# Nanobody contacts on a Methylococcaceae gamma-glutamylcyclotransferase

The nanobody covers a mixed surface on a gamma-glutamylcyclotransferase from Methylococcaceae: a helical patch where hydrophobic side chains lie among arginines, and a neighboring loop region bearing acidic and aromatic residues. All structures here are computer models, and every effect on binding is predicted from them rather than measured.

Target sequence: MPLNLNRLFVYGSLKRGTDHPMHKRMLRFCSFLEPARMQGYLYQLEGYPGAVQTGDDQWIQGELYRIEQAVGLFDLLDGYEECSKAFKPPHEYTREAIEVITESGQQLRAWVYLYNFSITGRQRIASGCY

Starting binder sequence: QVQLQESGGGLVQPGGSLRLSCAASGDIYYLESVGWYRQAPGHQRELVAVKGNKRGAKYTESVKGRFTISRDNARKMVYLQMNSLKPEDTAVYYCNARALILRDGRIILGSYWGQGTQVTVSS

A model of the two together, with the target as the first chain:
């Protein structure tokens, strides 16, 4: 289901201000736009977060990026999130196009890596901020 | 171009151990994953172990608890520690890497394979 989307929403280790080296690597293929949010529950996993989409009035705070080189970006990030061809399904994360709301109030669609496994027993991050 | 060269295979008794090594060379922008595959005569190549950067390694069921994949980034080496070896582990073992390469200003994803190293477990 390829869409001609040129936005990426990140909510975890890929955000600005982390020391995670992947943030710098992804910036070769995209650039920061503004803070944004998506409807969802955020969970603490084993050293990283996972987002589950919802229609409830619950929000995950994150960042929106403009995609400048989509093939390179997705090759990098699908590999990092372990949902590329190197990794057998089922995958812990899937890349999905969803609706986000920007800090400036715009509603638009963006690519997001959503958690795809059971959240049973996982600690919810109630603030929605990782 | 990424080149992989395996070593460490050989003949071993059941219950024994071997450590396979894989030397990687080349101009790598991002190493997505490393892995070990094996192929016995008359069978298709099958995954043994794979490791990305984010999560712990994944293993085929028949080797869990016996095999450990690891890597040494400083030496550009990938390892497979094989313990409690069984006759059914007899195969040619191949090192695999998937990597993004920076070439002439472009980023290219590729899958790279070694030539293989024979492991024989005989009673």
């Amino acid at each position: 289901m390829p869409l001609n989307l040129n936005r990426l929403f990140v909510y975890g280790s890929l955000k600005r201000g982390t020391d995670h080296p992947m943030h710098k690597r992804m910036l070769r293929f995209c650039s920061f736009l503004e803070p944004a949010r998506m409807q969802g529950y955020l969970y603490q996993l084993e050293g990283y977060p996972g987002a589950v989409q919802t229609g409830d009035d619950q929000w995950i705070q994150g960042e929106l990026y403009r995609i400048e080189q989509a093939v390179g970006l997705f090759d990098l990030l699908d590999g990092y999130e372990e949902c590329s061809k190197a990794f057998k399904p089922p995958h812990e994360y899937t890349r999905e196009a969803i609706e986000v709301i920007t800090e400036s109030g715009q509603q638009l669609r963006a690519w997001v890596y959503l958690y795809n496994f059971s959240i049973t027993g996982r600690q919810r991050i109630a603030s929605g901020c990782y | 171009q990424v080149q992989l060269q395996e070593s460490g295979g050989g003949l071993v008794q059941p219950g024994g151990s071997l450590r396979l090594s894989c030397a990687a060379s080349g101009d790598i922008y991002y190493l997505e994953s490393v892995g070990w595959y094996r192929q016995a005569p008359g069978h298709q190549r099958e995954l043994v172990a794979v490791k990305g950067n984010k999560r712990g390694a994944k293993y085929t069921e028949s080797v869990k608890g016996r095999f450990t994949i690891s890597r040494d980034n400083a030496r550009k080496m990938v390892y497979l520690q094989m313990n409690s070896l069984k006759p059914e582990d007899t195969a040619v073992y191949y090192c695999n890497a998937r990597a993004l390469i920076l070439r002439d200003g472009r980023i290219i994803l590729g899958s790279y394979w070694g030539q293989g190293t024979q492991v024989t477990v005989s009673s």

Residues are numbered sequentially along each chain, without an antibody numbering scheme. Each step makes one or more swaps in the parent, the best design so far, and is compared with it.

## The target's F87 and E82

In step 1, S33Y in CDR1 reads as a large predicted loss for binding. The parent's small serine rests against target F87, whereas the tyrosine variant finds no reliable binding arrangement. The site probably lacks room for a ring, and serine stays.

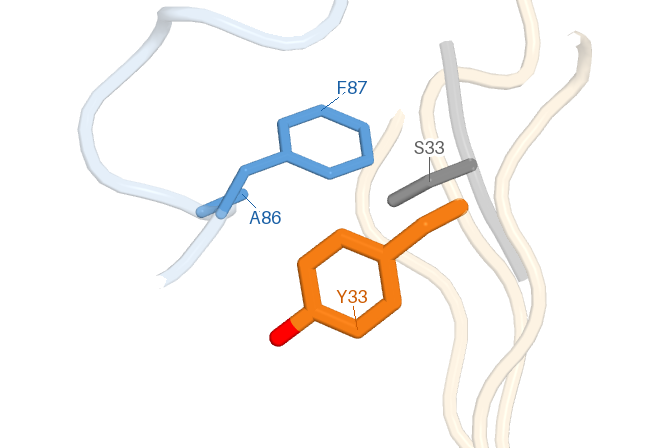
Close-up of S33Y with target A86 and F87, showing the old side chain in gray, the new one in orange and target residues in blue. Dashes in these pictures mark polar contacts in a single prediction; the text goes by what most predictions agree on, which may be fewer bonds.

Step 2, G52F in CDR2, is flagged for a large predicted drop in affinity. The glycine only grazes target E82 and F87, and with phenylalanine the complex cannot be modelled with confidence. Added bulk may obstruct the approach or distort the binder's loop, so glycine is kept.

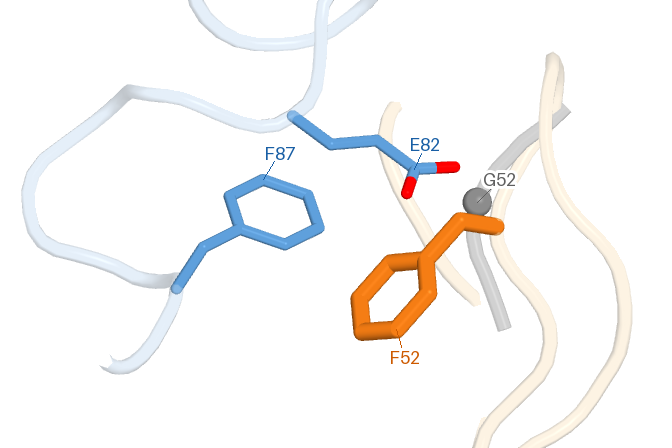
G52F is shown with target E82 and F87.

## The helical patch

For the Y30F variant of step 3, predicted affinity improves. The CDR1 tyrosine lies against target M22, R25 and L76; phenylalanine keeps these partners and also reaches G79 and Y80. Removing the hydroxyl plausibly lets the ring settle into a largely nonpolar site. Elsewhere, binder N53 gains a backbone hydrogen bond to target E82, while binder L109 loosens from target D75. This variant becomes the parent.

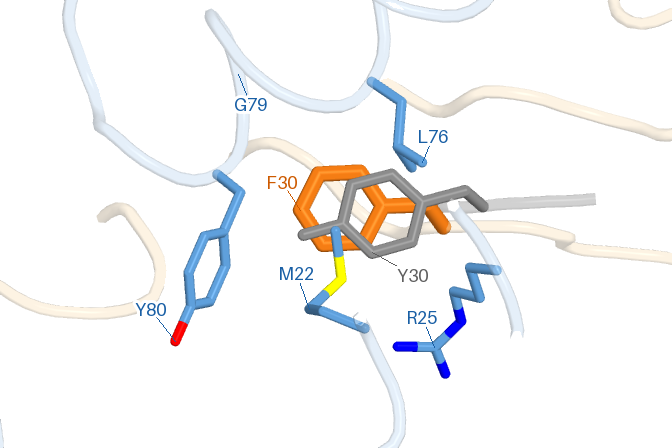
Y30F is shown with target M22, R25, L76, G79 and Y80.

With I107V in CDR3, step 4, binding is expected to stay about flat. Isoleucine contacts target R28 and F29, while the shorter valine keeps F29 and trades R28 for G72. Either branched hydrophobe appears adequate, and the parent retains isoleucine.

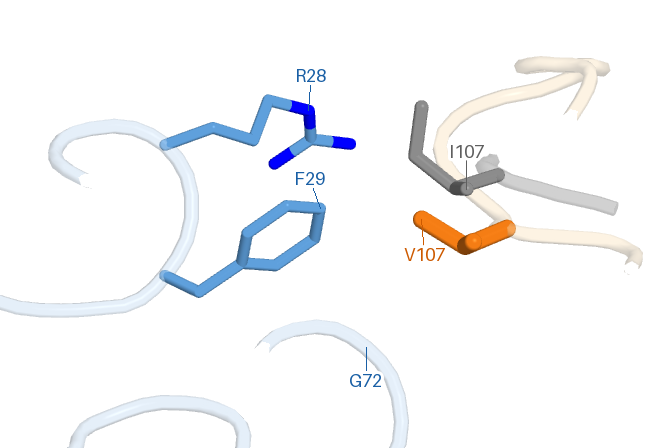
I107V is shown with target R28, F29 and G72.

Step 5, Y29K in CDR1, seems to hurt predicted binding severely. The binder's tyrosine lies against target R25, R28 and F29 and hydrogen-bonds to R25 through both its backbone and its side chain. The lysine variant has no dependable placement and is dropped. Losing the ring may be the cause, perhaps compounded by a positive charge near the arginines.

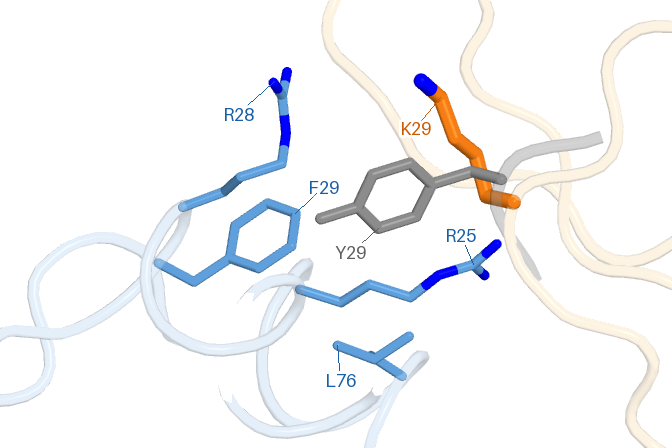
Y29K is shown with target R25, R28, F29 and L76.

In step 6, Y29E also amounts to a large predicted loss. Glutamate could in principle pair with target R25 or R28, yet no credible complex replaces the tyrosine's contacts. Since both charges fare badly, the missing ring is a likelier explanation than repulsion alone. Tyrosine remains.

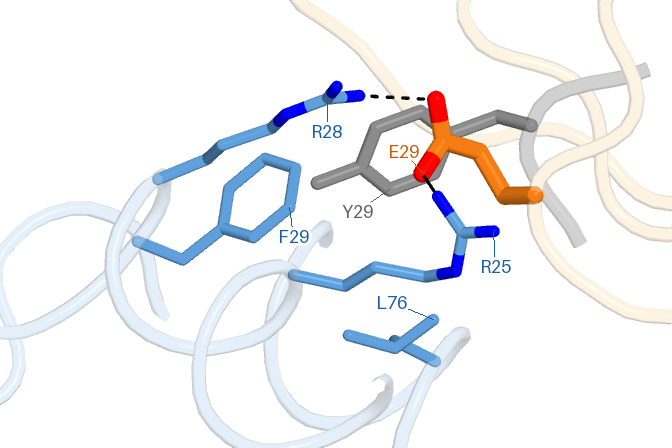
Y29E is shown with target R25, R28, F29 and L76.

## CDR3 beside the target's A86 and D75

Step 7 pairs R98L with L109I and is flagged for a steep fall in predicted affinity. The arginine lies against target A86, which its leucine replacement only brushes. At binder position 109, leucine and isoleucine alike make marginal contact with target D75. These modest changes do not explain so large a loss, and neither swap is tested alone. Both are discarded.

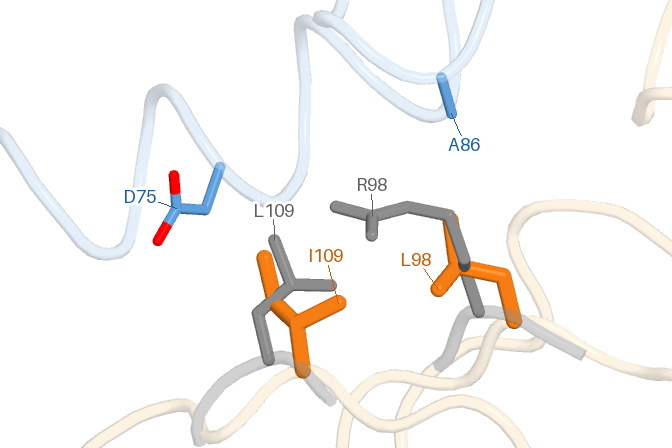
R98L and L109I are shown with target D75 and A86.

## CDR1 against the helices and F87

For the F30W variant of step 8, predicted affinity declines. Tryptophan preserves the phenylalanine's contacts with target M22, R25, L76 and Y80 but gives up G79. The larger ring system probably fits less neatly, and phenylalanine stays.

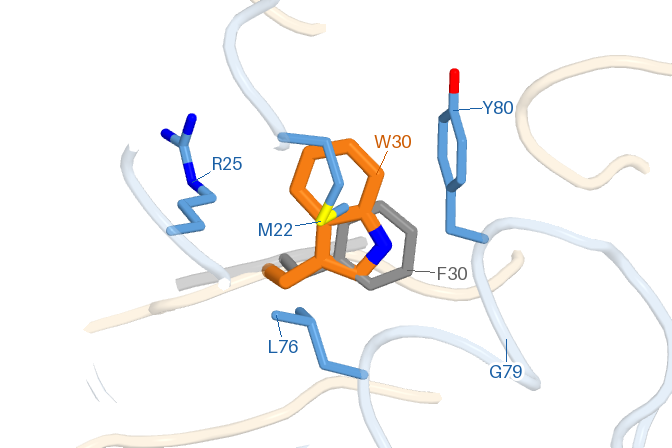
F30W is shown with target M22, R25, L76, G79 and Y80.

When Y29F and S33A are applied together in step 9, binding is expected to go up. The binder's new F29 still lies against target R25, R28 and F29 and keeps its backbone hydrogen bond to R25, losing only the bond made by the hydroxyl. Alanine rests on target F87 as serine did. Each swap removes a hydroxyl while preserving shape, which may lower the cost of shedding water on binding. The gain cannot be assigned to either alone, and both enter the parent.

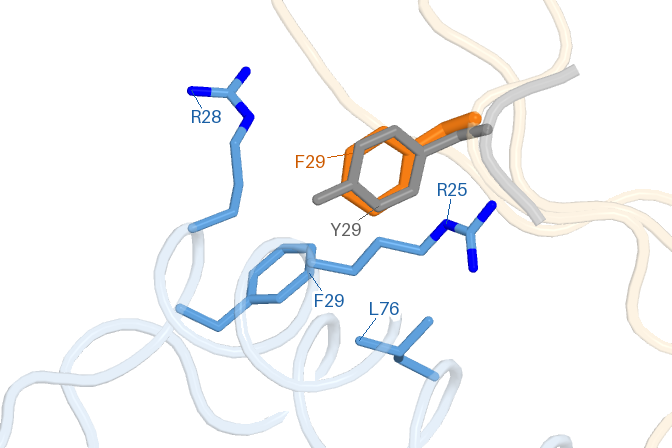
Y29F is shown with target R25, R28, F29 and L76.

## CDR3 near the target's R28

Step 10, L102R, appears to help predicted binding. The leucine only skims target R28, and the arginine has no persistent target partner. Elsewhere, binder K58 loses a hydrogen bond to the backbone of target K88. The contacts do not account for the gain, although a charged side chain may suit a position facing solvent. The swap is carried forward.

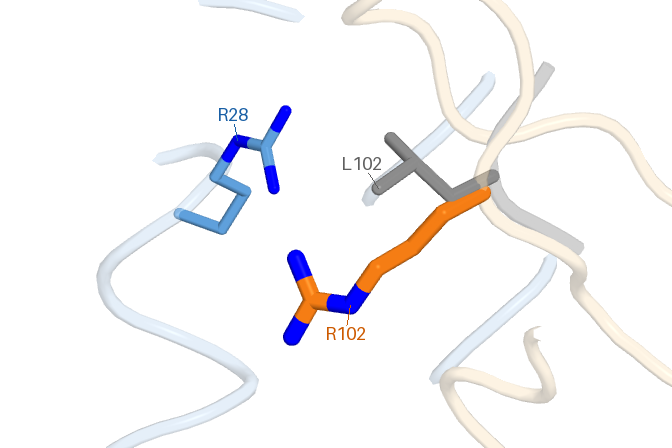
L102R is shown with target R28.

## The site formed by the target's M22, L76 and Y80

In step 11, F30I comes out as a large predicted loss. The parent's phenylalanine now contacts target M22, R25, L76 and Y80, while the isoleucine variant yields no trustworthy complex and is set aside. Hydrophobicity alone seems insufficient: a short, branched side chain probably cannot span this site as a flat ring does.

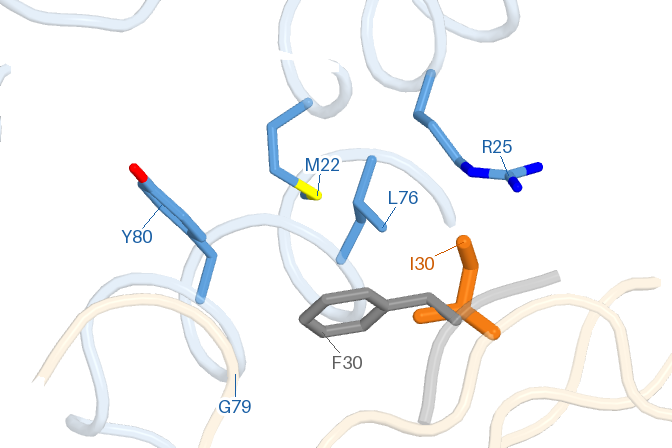
F30I is shown with target M22, R25, L76, G79 and Y80.

## CDR2 and the acidic loops

Step 12, R55F, is flagged for a major loss of predicted affinity. The arginine lies along target E82 and E92, with a backbone hydrogen bond to E82. With phenylalanine, the binder has no convincing position on the target. A neutral ring likely suits these glutamates less well than a long, positive side chain, and arginine is retained.

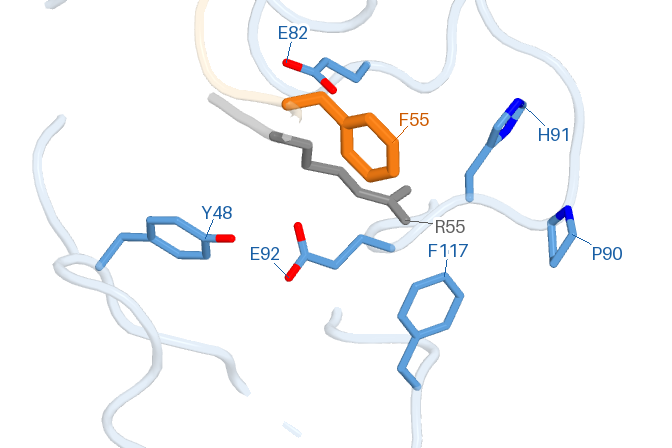
R55F, laid onto the earlier design's pose, is shown with target Y48, E82, P90, H91, E92 and F117.

For the variant combining R55H and A99L in step 13, predicted affinity declines sharply. Histidine keeps the arginine's contacts, adds packing against target Y48, and hydrogen-bonds to Y48 and E92. In CDR3, neither alanine nor leucine at position 99 engages the target consistently. The contacts therefore leave the loss unexplained. Reduced positive charge or a disturbed CDR3 could be responsible, but the swaps cannot be separated, and neither is kept.

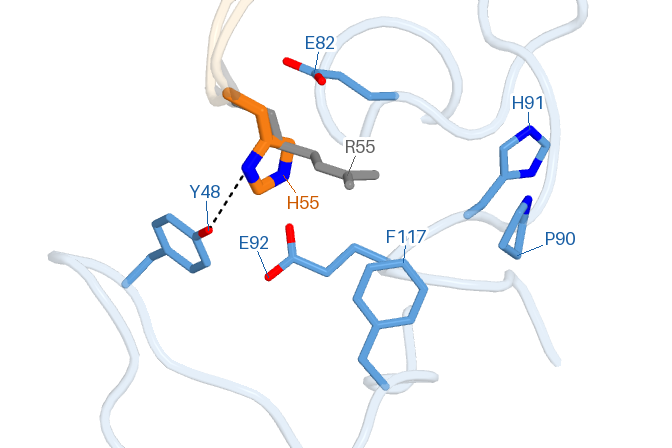
R55H is shown with target Y48, E82, P90, H91, E92 and F117.

With G52A, step 14, binding is expected to go far down. Glycine's slight contact with target E82 and F87 gives way to an uncertain complex, as it did with phenylalanine. That even a methyl group is poorly tolerated suggests very tight space or a backbone shape that needs glycine. The parent stands.

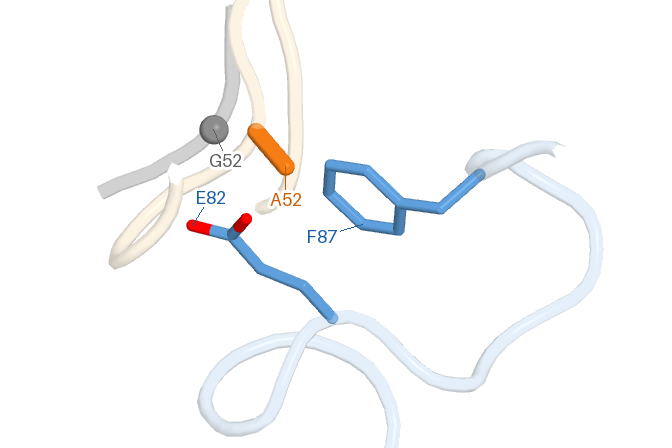
G52A, laid onto the earlier design's pose, is shown with target E82 and F87.

## CDR1 beside the target's R25 and R28

Step 15, F29L in the binder, looks very damaging to predicted binding. The phenylalanine covers target R25, R28 and F29 and makes a backbone hydrogen bond to R25, whereas the leucine variant has no well-defined placement and is dropped. Together with lysine and glutamate, this points to a need for an aromatic face, which can stack against arginines and other rings.

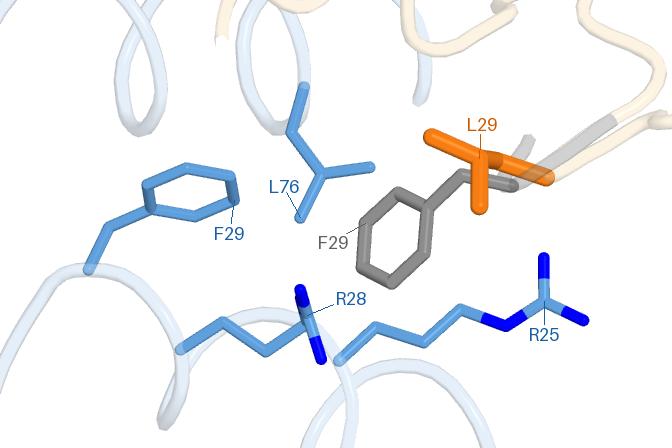
F29L is shown with target R25, R28, F29 and L76.

## The resulting interface

The best design is the step 10 variant, carrying Y29F, Y30F, S33A and L102R. Its predicted binding is far better than that of the start, and its interface is modelled with moderate confidence.

Final binder sequence: QVQLQESGGGLVQPGGSLRLSCAASGDIFFLEAVGWYRQAPGHQRELVAVKGNKRGAKYTESVKGRFTISRDNARKMVYLQMNSLKPEDTAVYYCNARALIRRDGRIILGSYWGQGTQVTVSS

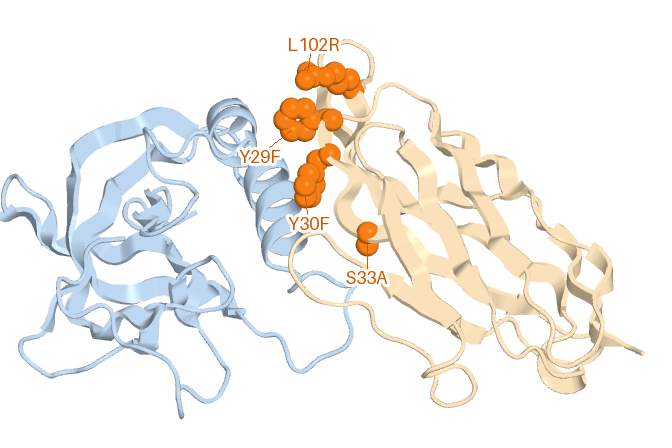
The whole final complex is shown with the target in pale blue, the binder in pale orange and the side chains that differ from the start as orange spheres.

On the target's helical patch, the predictions favor aromatic rings at binder positions 29 and 30. Position 29 covers target R25, R28 and F29 with phenylalanine or tyrosine. Position 30, against target M22, R25, L76 and Y80, does best with phenylalanine. Beside them, binder position 107 accepts isoleucine or valine.

Along the target's loops, the predictions favor glycine at binder position 52, alanine or serine at 33 against target F87, and arginine at 55 beside target E82 and E92. Binder K54 forms a salt bridge with target E81, E32 hydrogen-bonds to target S84, and L100 rests on target D75 and L76, though none of these is varied. Arginine is preferred to leucine at binder position 102, for reasons that remain unclear.

The predictions argue against charged or aliphatic replacements for the ring at binder position 29, isoleucine or tryptophan at 30, a bulky ring at 33, any side chain at 52 and phenylalanine at 55. They also disfavor the pairs R98L with L109I and R55H with A99L, without showing which member is responsible.